A tyrosine sits on a helix of the ribonuclease P protein component from Synechococcales, with a phenylalanine one turn away and arginines scattered over the neighboring strands and loops. This surface is the target for a 72-residue minibinder.

The target sequence: MVLPQRHRLRGRGVFDYIYQRGQRFQQGLLQLRVADAATNLLREPPETLEGELRFGVVISSKVSKRAVKRNRLRRLLHEAFLRQTFRSDLPPTWLLLNLRPGAVELSDDNLLEEWSTLIQRAGLTDS

The starting binder: QEEEEGEEGEGDPEAEERYTRAALNLLRRMRAAGFSSAEIRTAIRKLASYLIRLGFFSALAPLMDFEDEIDQ

A model of the two together, with the target as the first chain:
């Protein structure tokens, strides 16, 4: 499954903003930065509240030098994001996920467990 | 346009690795020289902005790791 464009983090200014302003959370081999969306940095304004929630996954070559493996992990986490029910009262929010070395060796179930716990720690879910 | 780049960026992979390594080496030298955590965090943020401007988004991960090390 491909992450829809309305949910993609894009642009050097957007990535810089999240790095500088995002609150940091960690679970196992996953690191997350969460920032209130600065929609004035977007090329196109979002058409829906759904389009104000954006997600990106950064995977260093130290996790795997194989682009195929990095893209598989990225796709797995994009699907996890799309399946996730987020808090209905969230403000416009941007998420940036970083995977640390060792992540390619986790089972899918363990990786998704770290993701689920991380999203809960970040206060992004009701449960 | 500069704002169309996504998760992987558009930079030359070899240059990205080289710039990232140079940035980390600078930070390690600052730590060895006794710079404060606040000074090093400021340098990290400036290096991150610079690398992002070049489209080297994969550099963010090791910079985040370095920032975590000085926060412990």
């Amino acid at each position: 499954m491909v992450l829809p464009q309305r949910h993609r983090l894009r642009g050097r200014g957007v990535f810089d903003y999240i790095y500088q302003r995002g609150q940091r959370f960690q679970q196992g081999l996953l690191q997350l930065r969460v920032a209130d969306a600065a929609t004035n940095l977007l090329r196109e304004p979002p058409e829906t509240l759904e389009g104000e929630l954006r997600f990106g996954v950064v995977i260093s070559s130290k996790v795997s030098k194989r682009a195929v493996k990095r893209n598989r992990l990225r796709r797995l986490l994009h699907e996890a994001f799309l399946r996730q029910t987020f808090r209905s009262d969230l403000p416009p929010t941007w998420l940036l996920l970083n995977l640390r070395p060792g992540a390619v060796e986790l089972s899918d179930d363990n990786l998704l467990e770290e993701w689920s716990t991380l999203i809960q720690r970040a206060g992004l879910t009701d449960s | 346009q500069e704002e169309e780049e996504g998760e992987e960026g558009e930079g030359d992979p070899e240059a990205e690795e080289r710039y990232t390594r140079a940035a980390l080496n600078l930070l390690r030298r600052m730590r060895a020289a006794g710079f404060s955590s606040a000074e090093i965090r400021t340098a990290i943020r400036k290096l991150a902005s610079y690398l992002i401007r070049l489209g080297f988004f994969s550099a963010l991960a090791p910079l985040m790791d370095f920032e975590d090390e000085i926060d412990q």

That tyrosine is the target's Tyr19. The binder's second and third helices lie against it, while an acidic N-terminal loop reaches toward several target arginines. However plausible they look, all the structures and binding effects here are computed, not measured. Each mutant is built on, and compared with, the best design so far, called the baseline.

## Methionine in the loop

Is E4M worth synthesizing if the goal is tighter binding? No, it is predicted to bind worse. The binder's Glu4 forms a salt bridge with target Arg43, and with methionine there the complex cannot be modelled reliably. That leaves the cause open, and the starting design remains the baseline.

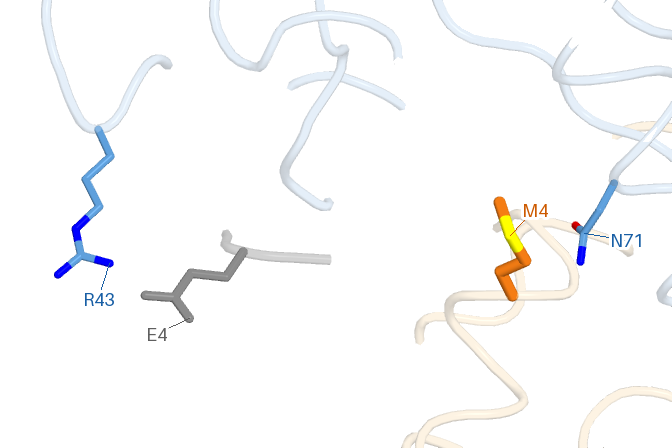
E4M laid onto the earlier pose near target Arg43 and Asn71, with the old side chain gray, the new one orange and target residues blue. Only one of the repeated predictions is pictured each time, with dashes for its possible hydrogen bonds; the text follows the consensus of the predictions, so the two can differ.

## Two small residues on helix 3

Compared with the baseline, does S58E/A61S improve binding? Yes, predicted binding improves. The binder's Ser58 and Ala61 only graze the target. Glu58 now forms a salt bridge with target Arg74 and hydrogen-bonds to the Ile59 backbone, while Ser61 rests against target Ser60 and hydrogen-bonds to Asn98 and the Leu99 backbone.

These polar links apparently outweigh the contacts that binder Glu7 loses with target Gly56 and Val57. Both changes carry forward, though their contributions cannot be separated.

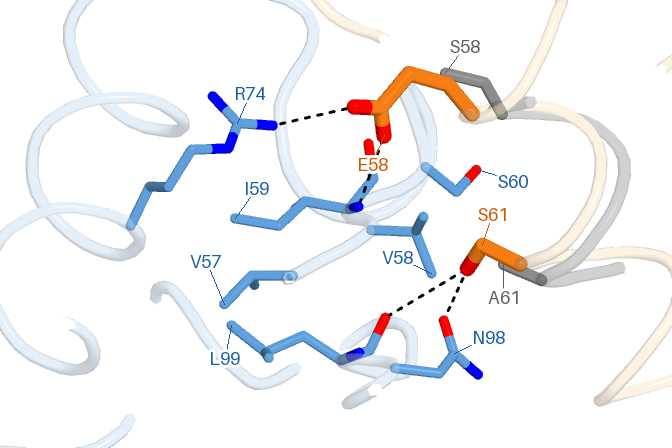
S58E/A61S with target Ile59, Ser60, Arg74, Asn98 and Leu99.

## Positions 6 and 52

Does G6D/I52Q weaken or strengthen the association? It greatly weakens it in the prediction. The binder's Gly6, in the loop, has no lasting contact, but Ile52 on helix 2 nestles against target Arg12, Phe15 and Asp16. A polar amide probably suits that spot poorly, although the mutant has no dependable pose and the loop change may contribute.

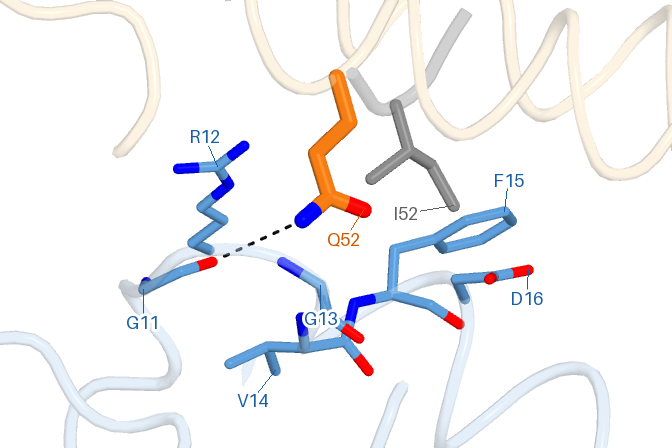
I52Q beside target Arg12, Phe15 and Asp16.

## Positions 49 and 57

Is S49D/F57M a stronger binder? No, it is expected to be weaker. On helix 2, Ser49 hydrogen-bonds to target Asp16 and Gln20, whereas Asp49 puts a negative charge beside Asp16. On helix 3, Phe57 covers target Arg12 and Phe15, but methionine keeps only Phe15, which binder Leu60 now touches too. Either change could account for the decline.

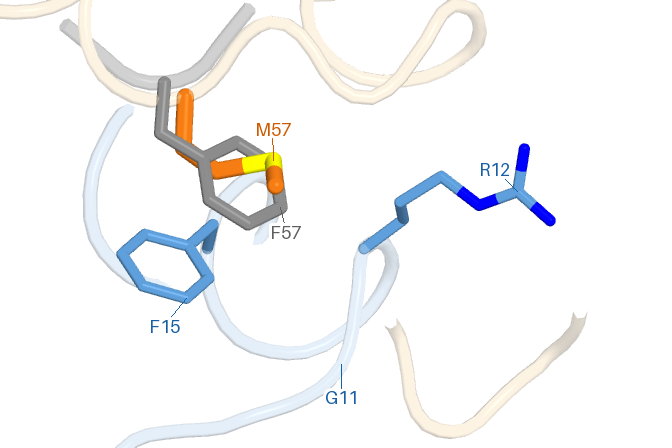
F57M with target Gly11, Arg12 and Phe15.

## Lysine in the loop

Does E4K lose affinity for the target? No, it gains predicted affinity and becomes the baseline. By this point the binder's Glu4 only brushes target Arg10, and its replacement sits near the similarly charged Arg12. These contacts do not explain the gain.

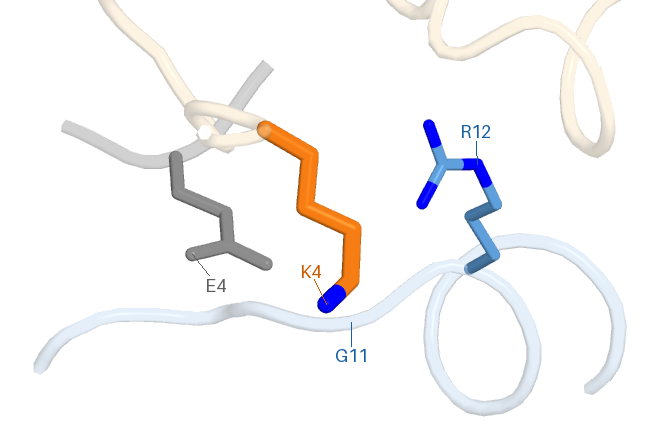
E4K near target Gly11 and Arg12, with the old binder laid onto the new pose.

## An amide at 68

We need a binder at least as good as the baseline, so does D68N clear that bar? No, it is predicted to fall far short. This helix 3 residue switches its hydrogen bond from target Gln31 to Gln26, and binder Met64 loses contact with target Arg33. The disturbed packing may matter, but these shifts hardly explain so large a drop.

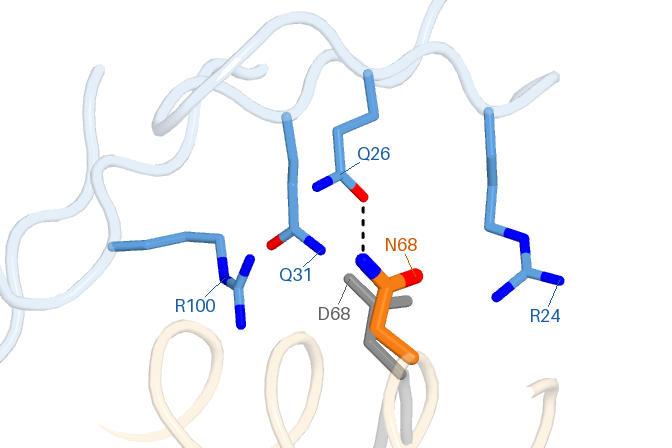
D68N among target Arg24, Gln26, Gln31 and Arg100.

## A shorter acid at 58

Is E58D worth making for tighter binding? No, its computed binding is far worse. Like the binder's Glu58, aspartate pairs with target Arg74 and hydrogen-bonds to the Ile59 backbone. It even adds packing against Ile59, as binder Glu67 does against target Arg24. A side chain one carbon shorter might strain the arrangement, but the contacts show no clear cause.

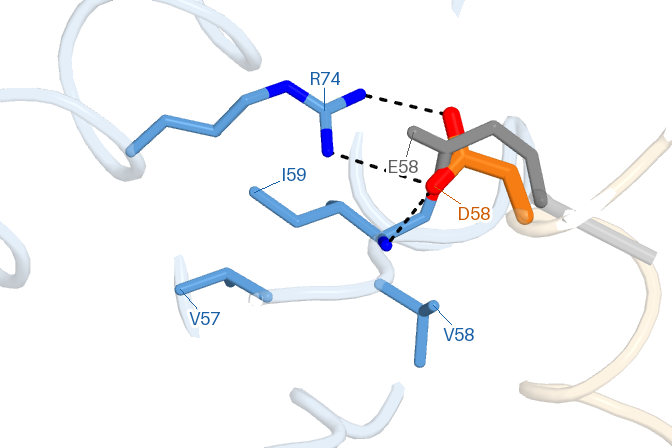
E58D with target Val57, Val58, Ile59 and Arg74.

## A hydrophobic residue at 58

Does E58I improve on the baseline's binding? No, modelled binding declines. Isoleucine leans on target Ser60, but its side chain can make neither the Arg74 salt bridge nor the Ile59 hydrogen bond. Binder Ser61 also loses its bond to the target's Ser60 backbone. Together with the aspartate result, this suggests that both glutamate's charge and its reach count.

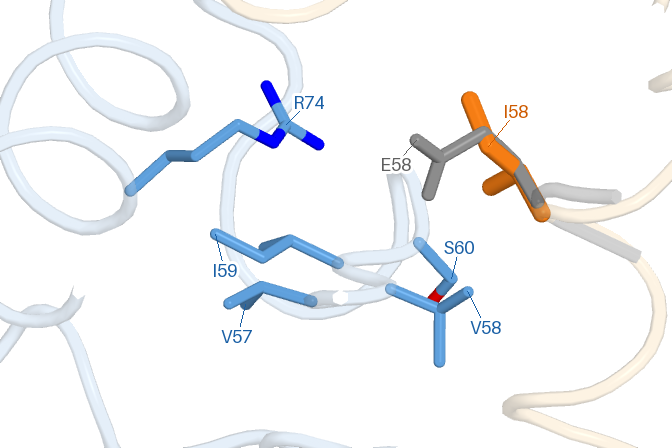
E58I beside target Ile59, Ser60 and Arg74.

## Two changes on helix 2

Does A48E/L54G strengthen or weaken the association? The prediction is a much weaker one. The binder's Ala48 sits against target Tyr19, while Leu54 scarcely reaches Arg12. No convincing complex emerges for the mutant. Glutamate may crowd the tyrosine, and glycine may loosen the helix.

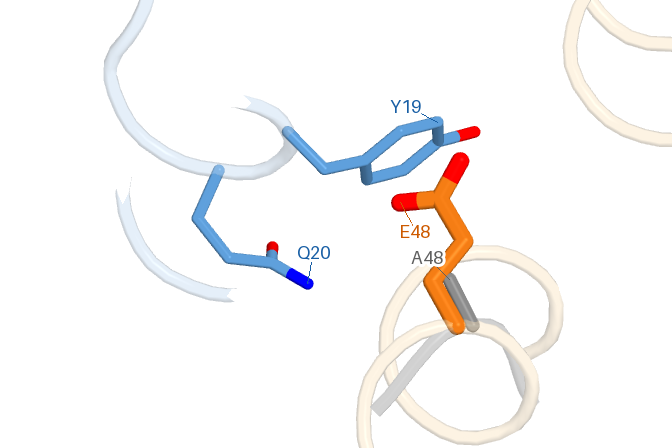
A48E laid onto the earlier pose beside target Tyr19 and Gln20.

## Alanine in the loop

Is E5A a stronger binder? No, it is predicted to bind about as well. Neither glutamate nor alanine at this loop position holds a steady contact with the target, so there seems little to gain or lose. The baseline keeps Glu5.

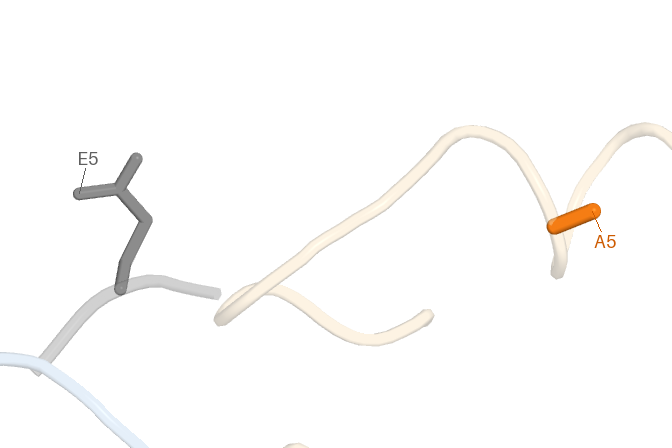
E5A with the old binder laid onto the new pose and no target residue close enough to draw.

## An aromatic ring at 68

Does D68W lose affinity? No, computed affinity rises, and the change is kept. Aspartate's hydrogen bond to target Gln31 gives way to a tryptophan that both bonds to Gln26 and lies against it. Elsewhere, binder Ile44, Ser61 and Asp65 add contacts with target Tyr19, Asn98 and Arg100, respectively. Since asparagine also bonds to Gln26 and fares badly, the broad ring surface is the likelier benefit.

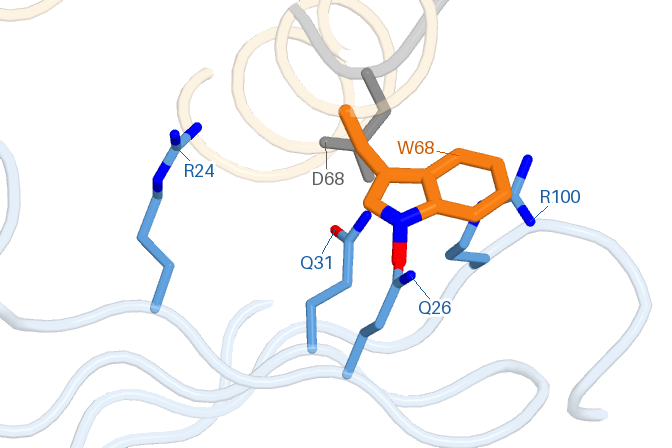
D68W among target Arg24, Gln26, Gln31 and Arg100.

## Charge reversal at 8

Is E8K at least as good as the baseline? Yes, it matches it in predicted binding. The loop's Glu8 only skims target Arg12, and lysine finds no regular partner, which fits a position that contributes little. The change is not adopted.

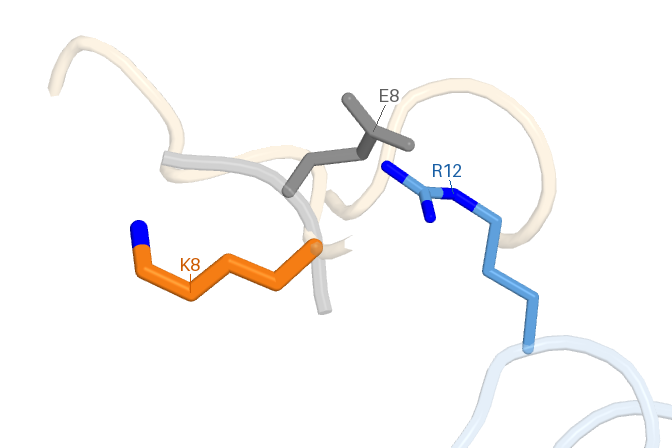
E8K near target Arg12.

## Glutamate at 49

Does S49E weaken or strengthen the association? It is predicted to do neither. Binder Ser49 gives up its hydrogen bonds to target Asp16 and Gln20, and glutamate brings a like charge near Asp16, yet the swap is tolerated. This hints that F57M drives the S49D/F57M decline, although the shorter aspartate could behave differently. Ser49 stays.

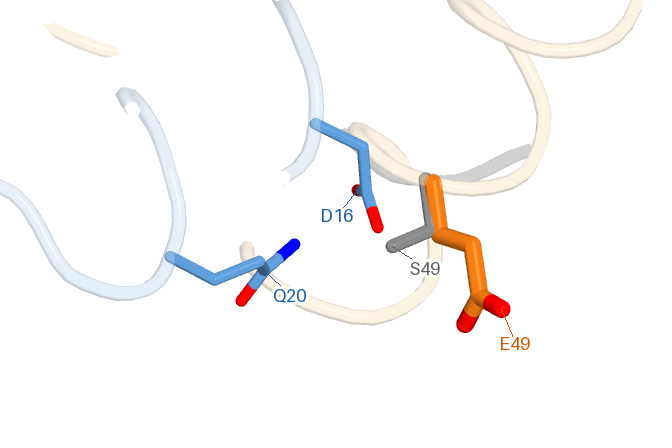
S49E with target Asp16 and Gln20.

## Valine at 64

Is M64V a stronger binder? No, it is modelled as far weaker. From helix 3, Met64 touches target Tyr19, Arg33, Leu96 and Asn98, spanning the target's helix and strands. Short, branched valine probably cannot fill that space, and the mutant has no trustworthy placement on the target.

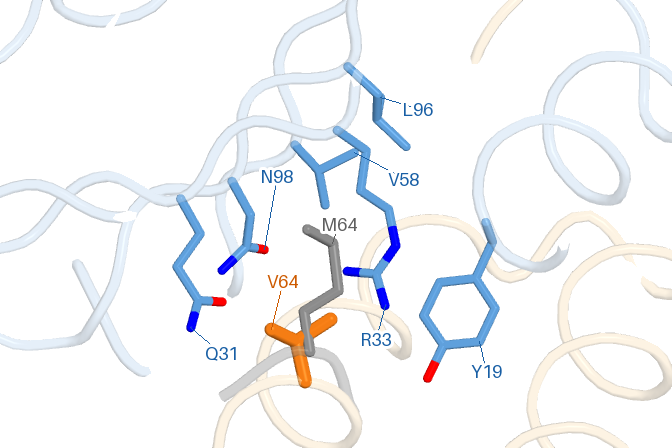
M64V among target Tyr19, Arg33, Leu96 and Asn98.

## Two glutamates turn hydrophobic

Does E3I/E67L lose affinity? Yes, the predicted loss is large. The loop's Glu3 has no stable partner, but Glu67 on helix 3 hydrogen-bonds to target Tyr19 and forms salt bridges with Arg24 and Arg33. Leucine's side chain can do neither, making it the likelier culprit, though the changes come together and the mutant's pose is uncertain.

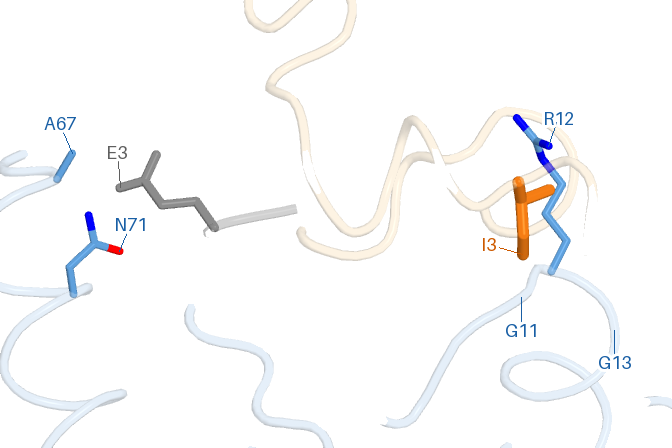
E3I laid onto the earlier pose near target Arg12, Ala67 and Asn71.

## Two glutamines on helix 3

Does F57Q/D65Q clear the bar set by the baseline? No, its expected binding falls far short. Gln57 keeps phenylalanine's contact with target Phe15 but not Arg12, and binder Ile52 loses a backbone hydrogen bond to that arginine. Gln65 still lies against target Arg100, with a hydrogen bond replacing the salt bridge. Reduced packing and lost charge pairing may both contribute.

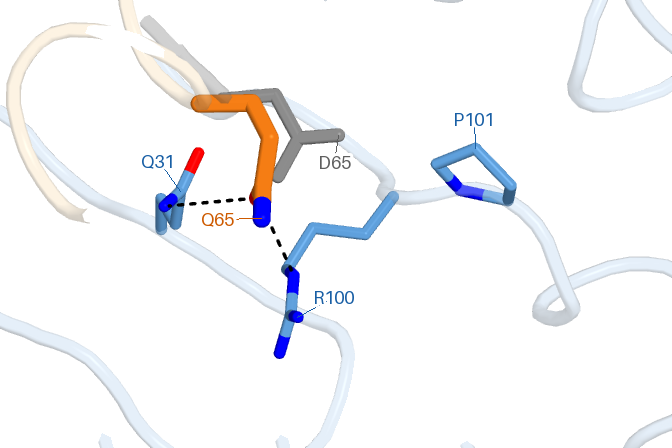
D65Q with target Gln31, Arg100 and Pro101.

## Positions 44 and 63

Is I44S/L63M worth synthesizing for tighter binding? Yes, it likely is, since predicted binding improves. On helix 2, Ser44 retains little of isoleucine's contact with target Tyr19, but neighboring Arg45 now settles against the ring. On helix 3, Leu63 hardly meets Tyr19, whereas Met63 hydrogen-bonds to it through its backbone.

Binder Glu67 loses its own bond to that tyrosine, and Arg45 approaches the target's positive Arg24 and Arg33. The rearrangement seems favorable overall, and both changes enter the baseline with shared credit.

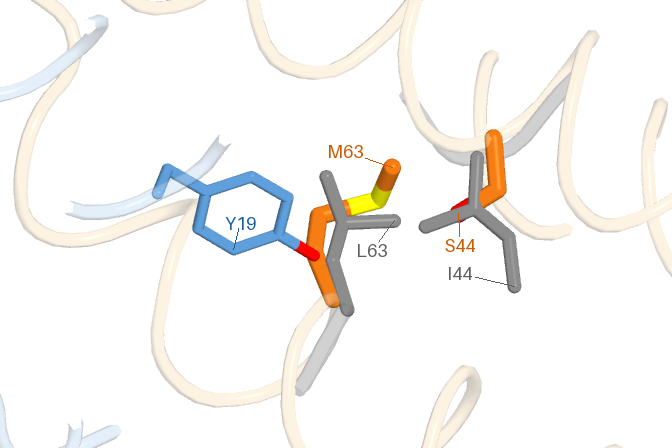
I44S/L63M around target Tyr19.

## Adjacent isoleucines

Compared with the baseline, does M63I/M64I improve binding? No, predicted binding declines sharply. Ile63 loses the backbone bond to target Tyr19, and Ile64 keeps Tyr19, Arg33 and Asn98 but misses Gln31. Binder Leu60 also leaves target Phe15. New contacts from binder Glu67 to Tyr19 and from Trp68 to Gln31 evidently do not compensate. As with valine at 64, branching next to the backbone may fit this helix poorly.

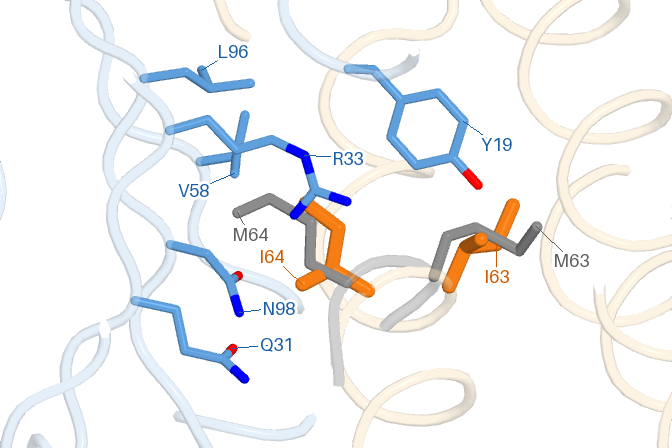
M63I/M64I with target Tyr19, Gln31, Arg33 and Asn98.

## What this target wants

The best design carries E4K/I44S/S58E/A61S/L63M/D68W. Its interface is modelled with confidence, and it is predicted to bind far better than the start.

Its sequence: QEEKEGEEGEGDPEAEERYTRAALNLLRRMRAAGFSSAEIRTASRKLASYLIRLGFFEALSPMMDFEWEIDQ

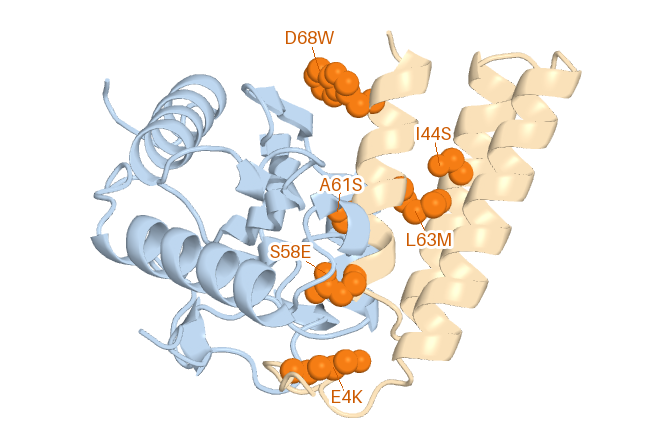
The whole final complex, with the target pale blue, the binder pale orange and side chains that differ from the start as orange spheres.

The predictions favor a nonpolar center over the target's Phe15 and Tyr19. On the binder, that means a small Ala48, hydrophobic Ile52 and Leu60, aromatic Phe57 and, most clearly, a long, unbranched Met64 that also reaches the target's strands. Ser44 and Met63 are favored as a pair beside the tyrosine.

Around that center, they favor acids facing particular target arginines: Glu58 for Arg74, Asp65 for Arg100, and Glu67 for Arg24 and Arg33. Only Glu58 is tested alone, and even aspartate cannot replace it. Ser61 supplies hydrogen bonds near target Asn98, and position 68 does best with tryptophan against target Gln26. Negative charge in the binder's loop looks dispensable at the positions changed singly, and lysine is preferred at position 4.

The changes to avoid, going by these predictions, are valine at 64, aspartate or isoleucine at 58, asparagine at 68 and methionine at 4. The paired changes also argue, less directly, against isoleucines at 63 and 64, polar side chains in the nonpolar center, and removing the acids at 65 and 67.